Q: How does an antibody grip a patch of helices and loops where acidic and basic side chains sit among leucines and a tryptophan? That is the problem posed by this HD domain-containing protein from Chloroflexota.

The target sequence is: MLSEAEFALFLRFDRGERWHSYRVMRTLQEAGHGRLELLKAALLHDVGKTQSPLSVWDRSLIVVVKKLLPGKTAVWGNHTQPGWKRPFVVKAQHPEWGAQLAAAAGSSDLVVNLIRRHQDNLTAEDTSEEDELLHLLQWADDKN

The starting Fv is: VH: EVTLKESGPALVKPTQTLTLTCTFSGFSLSRYTMVAGWIRQPPGKALEWLANIVVSDGKFYNPSLKNRLTISKDTSKNQVVLTMTNMDPVDTATYYCARIWVPAIAVWGQGTMVTVSS VL: DIQMTQSPSSLSASVGDRVTITCLASEDVDNDLAWYQQKPGKAPKLLIYAADKLYSGVPSRFSGSGSGTDYTLTISSLQPEDFATYYCQQYDKVPRTFGGGTKVEIK

Predicted complex (target, then binder):
Amino acid sequence: MLSEAEFALFLRFDRGERWHSYRVMRTLQEAGHGRLELLKAALLHDVGKTQSPLSVWDRSLIVVVKKLLPGKTAVWGNHTQPGWKRPFVVKAQHPEWGAQLAAAAGSSDLVVNLIRRHQDNLTAEDTSEEDELLHLLQWADDKN
Amino acid sequence: EVTLKESGPALVKPTQTLTLTCTFSGFSLSRYTMVAGWIRQPPGKALEWLANIVVSDGKFYNPSLKNRLTISKDTSKNQVVLTMTNMDPVDTATYYCARIWVPAIAVWGQGTMVTVSS
Amino acid sequence: DIQMTQSPSSLSASVGDRVTITCLASEDVDNDLAWYQQKPGKAPKLLIYAADKLYSGVPSRFSGSGSGTDYTLTISSLQPEDFATYYCQQYDKVPRTFGGGTKVEIK
């Protein structure tokens, strides 16, 4: 399914992230959605996080801050010099980082765009074919 | 605008096979995100899901009716077909075809009433 | 099979009332829940998907909430065109199953 270069990206994940990404892909397959680009995006959507891995404590911090100071997560995620804000930068920017990694690995434009956009806020008004794929990816991700 | 229209017999005798056809307008069955399905509603009763078909020819059936149902598509005619064998009076219902979107049922056909009696 | 229990089975309300309909699933459906409106002699129409997301063209007076096994459809200010039967539906597991319906009538 994945090319050699794409498989090398997938192997950058720790075991937990590989399992999560695999479950996202399986959820789509079991629902009957076998489009190759969608399944590749499911496996690789979080690969940008491998550039700055987060600990359990980092992930817990993001959840706590998002509940207590929701406006701050967006502001802190836009920094280019992360320091103590690193967990928020990773959360906000990993879709673009993952898209760049997938593009460099030779993934199709559709795969790259699905990865880039996997955290976009979609509505029922977003009805292009790419948007429908993105709805499916988000649905499968949310179940896992 | 996507519309769906069911066609088939209004009356079927017990033990006969029902064949229903759904014709899509404004949406191609070749679209790879296509999921279509069938739902029925007996008079005065709740809706019951029957079957789904996806563009990759994946087929999903209600397990309680699995041995009686066949769903297929004809992309050249933009049609989805449901066949239900061994009809019984309890199968009397309005049958709807549907376009499924991000697994919810986004577009329903007008429905066709099928009565099963001697 | 996941059983979907709606309550109440019917209710009477006046224009302007706030109406709440509940849907209880026999097991967790992970927010894979839709709400439909059906008027007599007509096909159902999708109102809410993913438990709380409004479908295209649906008035903002409709809202969905809930998680796990407990889900709610709310109509904040009932309008004359809202008198209908409402159904919940889970799409987490095969078979997809519907609630028994809630008929909303004029008081």

A: It has to cover the nonpolar groups while finding partners for the charges it takes out of water. All structures and binding changes here are computed predictions, not experimental observations. H: and L: mark the antibody's heavy and light chains, unprefixed residues belong to the target, and numbering is sequential along each chain.

Q: What does H:Y32->W in CDR-H1 do?

A: The modelled interface improves, and this mutant becomes the current lead. Tyrosine lies against R35, E129 and L133. Tryptophan keeps those contacts, reaches L110 and adds a backbone hydrogen bond to E129. Its larger ring probably covers the leucine patch more fully.

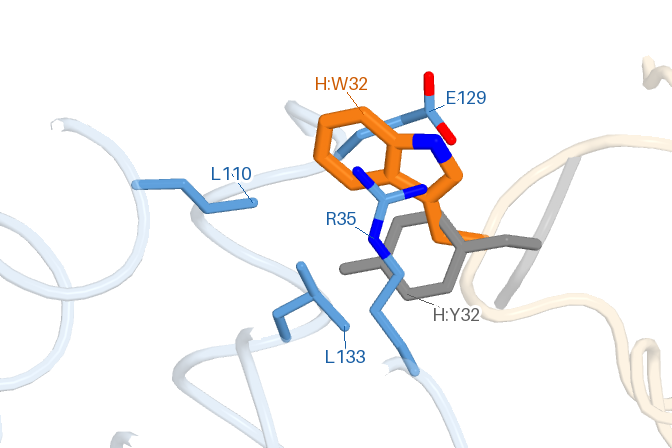
H:Y32->W beside R35, L110, E129 and L133, with the old side chain gray, the new one orange and target residues blue. Here and below, any dashes link polar atoms that lie close in one sampled model; the discussion ignores those that don't recur across predictions.

Q: And H:W101->F in CDR-H3?

A: It is predicted to be severely damaging. Tryptophan rests against A124, E132 and H135, whereas the mutant cannot be placed reliably on the target. A smaller aromatic ring apparently cannot stand in for the indole.

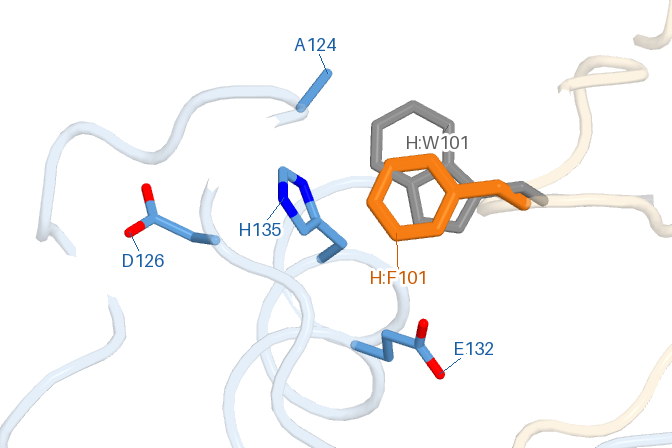
H:W101->F with target A124, D126, E132 and H135.

Q: What about H:V35->L in CDR-H1?

A: The modelled interface deteriorates sharply. Valine only grazes target H33, and with leucine no dependable arrangement emerges. There may be no room for a bulkier nonpolar group.

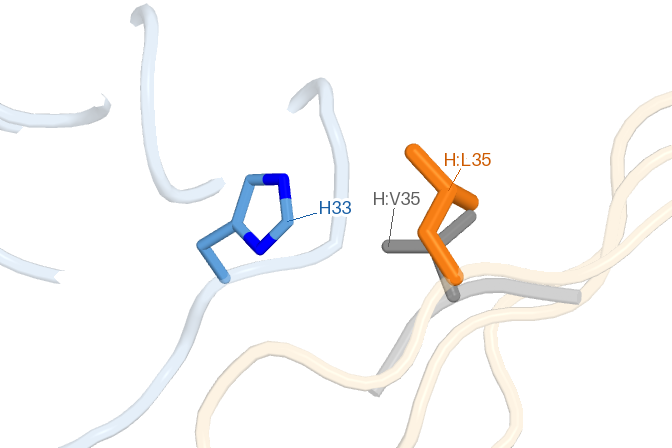
H:V35->L near target H33.

Q: How does L:D32->W in CDR-L1 fare?

A: It is predicted to diminish binding greatly. Aspartate forms a salt bridge with K143, and both touches and hydrogen-bonds to W139. The mutant's geometry is uncertain, but trading a charge partner for a large ring is a plausible cause.

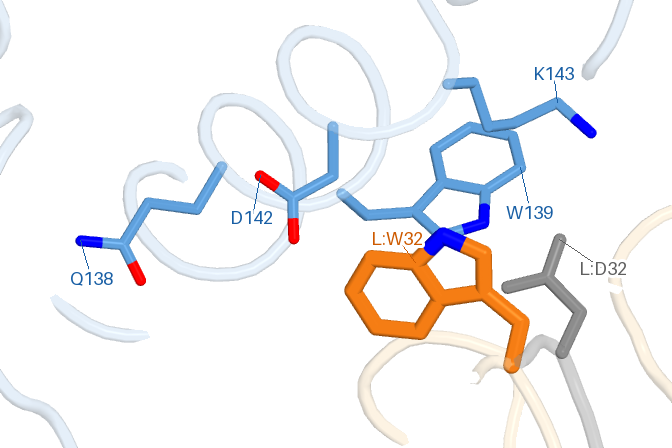
L:D32->W with target Q138, W139, D142 and K143.

Q: What happens with H:V35->E?

A: This change is predicted to boost binding, and it joins the current lead. Glutamate hydrogen-bonds to target H33, which valine scarcely reached. Given the leucine result, the benefit seems to come from offering the histidine a polar partner, beyond simply being longer.

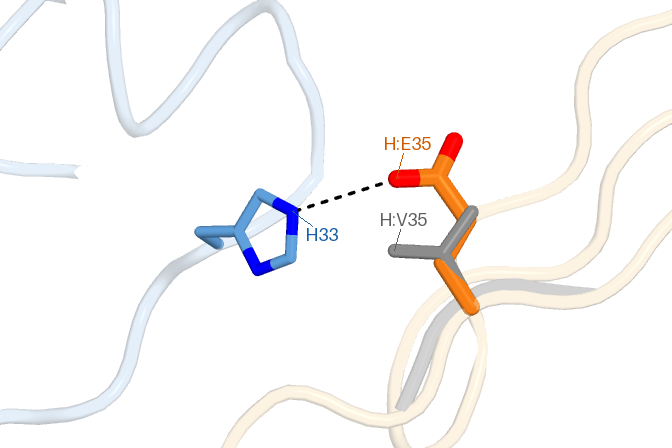
H:V35->E near target H33.

Q: Suppose H:W101->R is paired with L:Y55->T in CDR-L2?

A: Together they are predicted to be very damaging. Both original rings lean on A124, and the tryptophan also meets target H135. Without them there is no trustworthy model of the complex. Lost aromatic packing is a likely reason, though the blame cannot be divided.

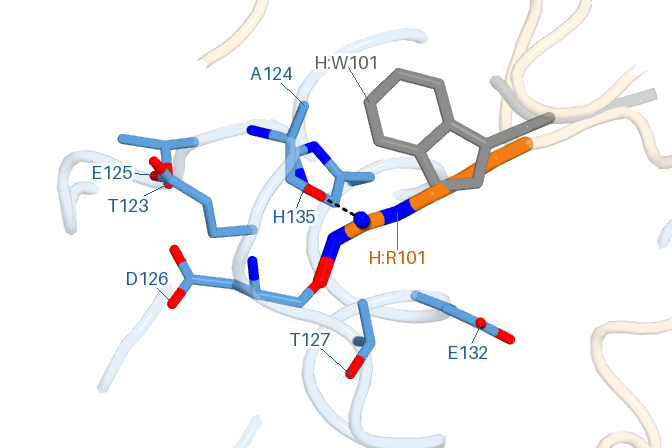
H:W101->R amid target residues including A124, E132 and H135.

Q: And H:P103->L in CDR-H3 with L:D30->S in CDR-L1?

A: The modelled interface improves, so both enter the current lead. Leucine sits against W139, as proline did. Serine gives up a salt bridge and only brushes K143, while H:V54 loses contact with target H33. Leucine may fit the indole better or relax the loop, but the contacts do not explain the gain, and neither change can be credited alone.

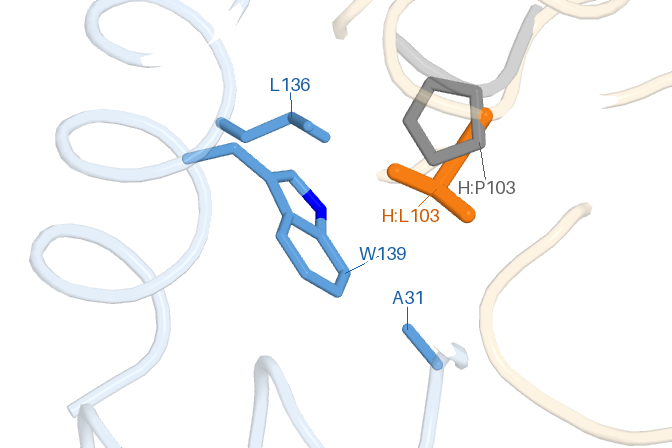
H:P103->L with target A31, L136 and W139.

Q: What does L:S30->W do?

A: It is predicted to be tolerated, with no real gain, so serine stays. Both residues merely skim K143, suggesting that extra bulk finds little to hold here.

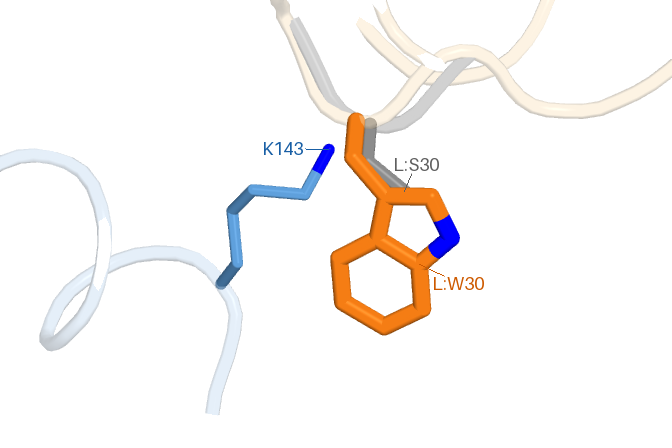
L:S30->W near target K143.

Q: How about H:W101->T?

A: This mutant is predicted to diminish binding. Threonine makes no lasting contact where tryptophan met A124, E132 and H135, presumably because it is too short. H:V54 regains its contact with target H33, but that does not compensate.

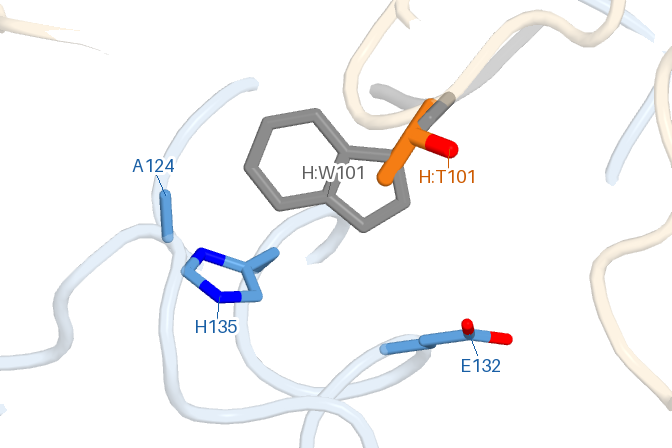
H:W101->T with target A124, E132 and H135.

Q: What if H:W32->Y accompanies L:P95->S in CDR-L3?

A: The modelled interface deteriorates. Tyrosine retains R35 and E129, including the backbone hydrogen bond, but loses L110 and L133. That fits the earlier preference for tryptophan. Neither residue at L:95 steadily engages the target, although replacing proline could affect the loop's shape.

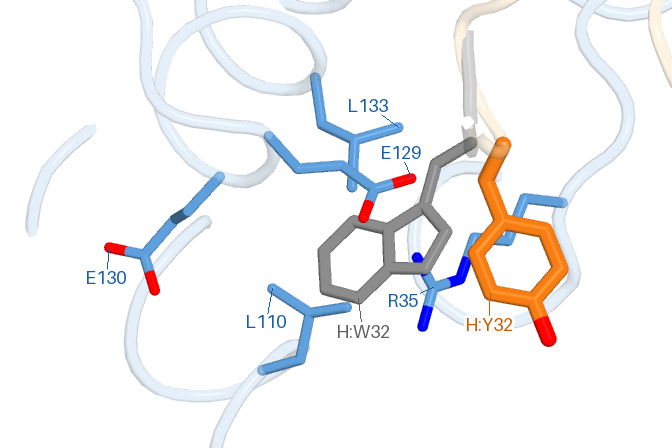
H:W32->Y with target R35, L110, E129 and L133.

Q: And H:S56->T in CDR-H2 with L:D32->R?

A: The pair is predicted to be damaging. Arginine still lies against W139 and K143 and hydrogen-bonds to the W139 backbone, but the salt bridge is gone. H:F60 also loses contact with G32. New hydrogen bonds, from threonine to the G32 backbone and a backbone one between L:D92 and K143, do not make up the difference. A positive charge beside lysine is the likeliest problem, though this mutant does not isolate it.

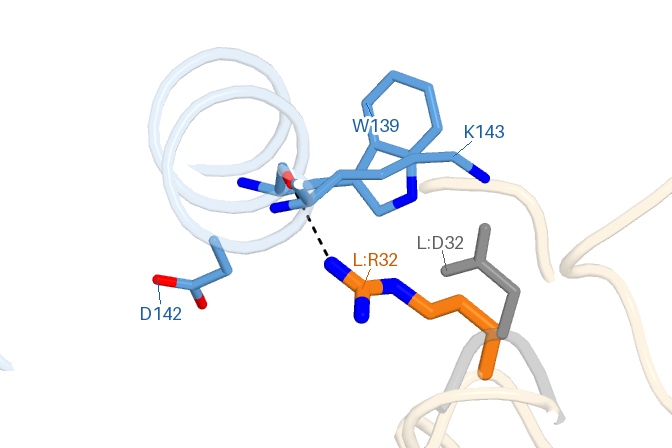
L:D32->R with target W139, D142 and K143.

Q: What comes of H:W32->K together with H:R99->A in CDR-H3?

A: The modelled interface deteriorates badly. Lysine hardly reaches E129 and abandons the rest of tryptophan's patch, while alanine loses arginine's salt bridge to E132. H:V54 picks up target H33, but that appears small beside two losses, either of which could dominate.

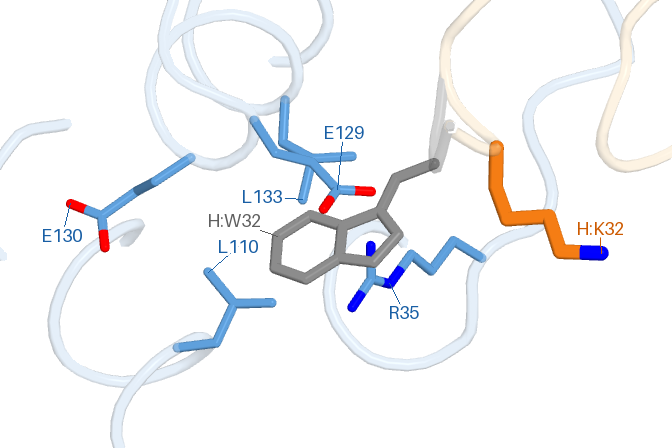
H:W32->K with target R35, L110, E129 and L133.

Q: How do H:R99->P and L:S30->A fare?

A: They are predicted to diminish binding steeply. Neither new residue holds a target contact, so the E132 salt bridge disappears, although H:S56 gains a hydrogen bond to the G32 backbone. Since L:S30 only brushed K143 and that position tolerates tryptophan, suspicion falls on the missing arginine, or on proline distorting CDR-H3.

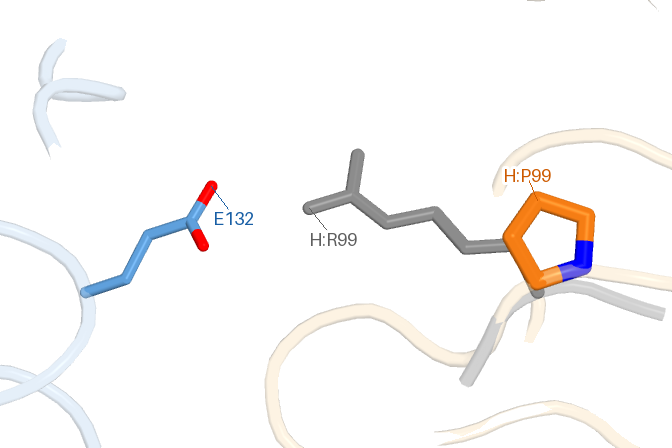
H:R99->P near target E132.

Q: What about L:S56->M in CDR-L2?

A: Predicted binding is essentially unchanged, and the current lead keeps serine. Methionine maintains contact with A124 but drops the hydrogen bond to E125. That bond seems to be worth little, perhaps because water can replace it.

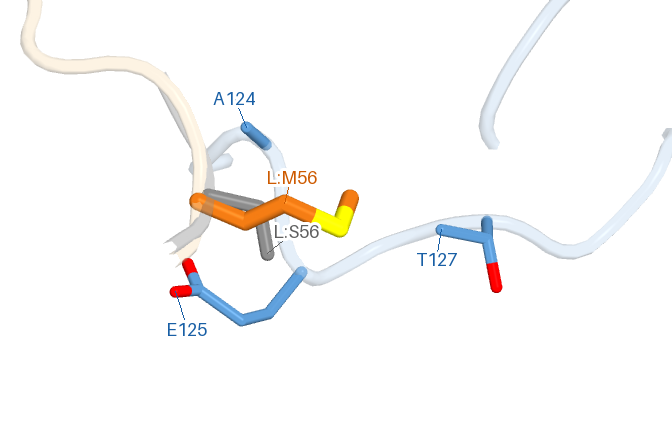
L:S56->M with target A124, E125 and T127.

Q: And H:E35->T?

A: That change is predicted to be damaging. Threonine barely reaches target H33, and glutamate's hydrogen bond is lost. Elsewhere, H:S56 bonds to the G32 backbone and L:D32 stops packing against W139. Polarity at H:35 seems to help only with enough reach or a negative charge.

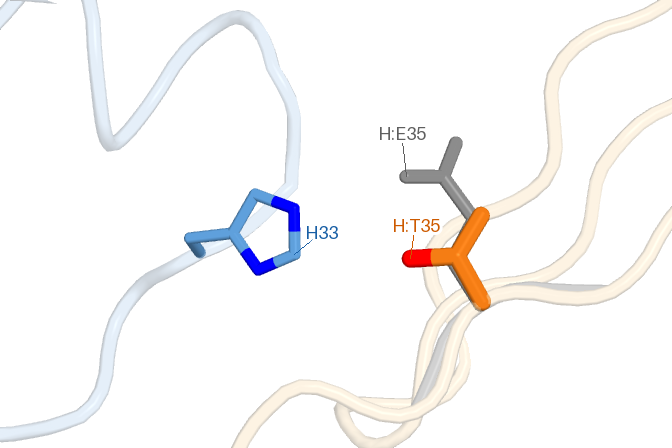
H:E35->T near target H33.

Q: Which design comes out best overall?

A: The one carrying H:Y32->W, H:V35->E, H:P103->L and L:D30->S. Its interface is modelled with confidence, and its predicted binding is far better than that of the starting Fv.

Its sequence is: VH: EVTLKESGPALVKPTQTLTLTCTFSGFSLSRWTMEAGWIRQPPGKALEWLANIVVSDGKFYNPSLKNRLTISKDTSKNQVVLTMTNMDPVDTATYYCARIWVLAIAVWGQGTMVTVSS VL: DIQMTQSPSSLSASVGDRVTITCLASEDVSNDLAWYQQKPGKAPKLLIYAADKLYSGVPSRFSGSGSGTDYTLTISSLQPEDFATYYCQQYDKVPRTFGGGTKVEIK

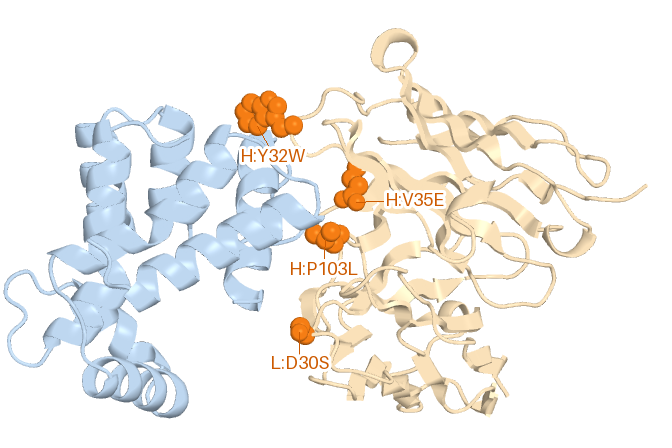
The whole final complex, with the target pale blue, the binder pale orange and side chains that differ from the start as orange spheres.

Q: So what does this target want from a binder?

A: The predictions favor two tryptophans: H:W32 over R35, L110, E129 and L133, and H:W101 against A124, E132 and H135. Around them they favor matched polar partners. H:R31 and H:R99 form salt bridges with E132, which also hydrogen-bonds to H:T33. The acidic L:D32 and L:D92 pair with K143, and H:E35 reaches target H33. Leucine at H:103 appears to suit W139, though its advantage is seen only alongside L:S30.

There is some latitude at L:30 and L:56. The predictions argue against smaller residues at H:101, nonpolar or short ones at H:35, and bulky replacements for the acid at L:32. On the less direct evidence of paired changes, they also disfavor lysine at H:32 and giving up the arginine at H:99.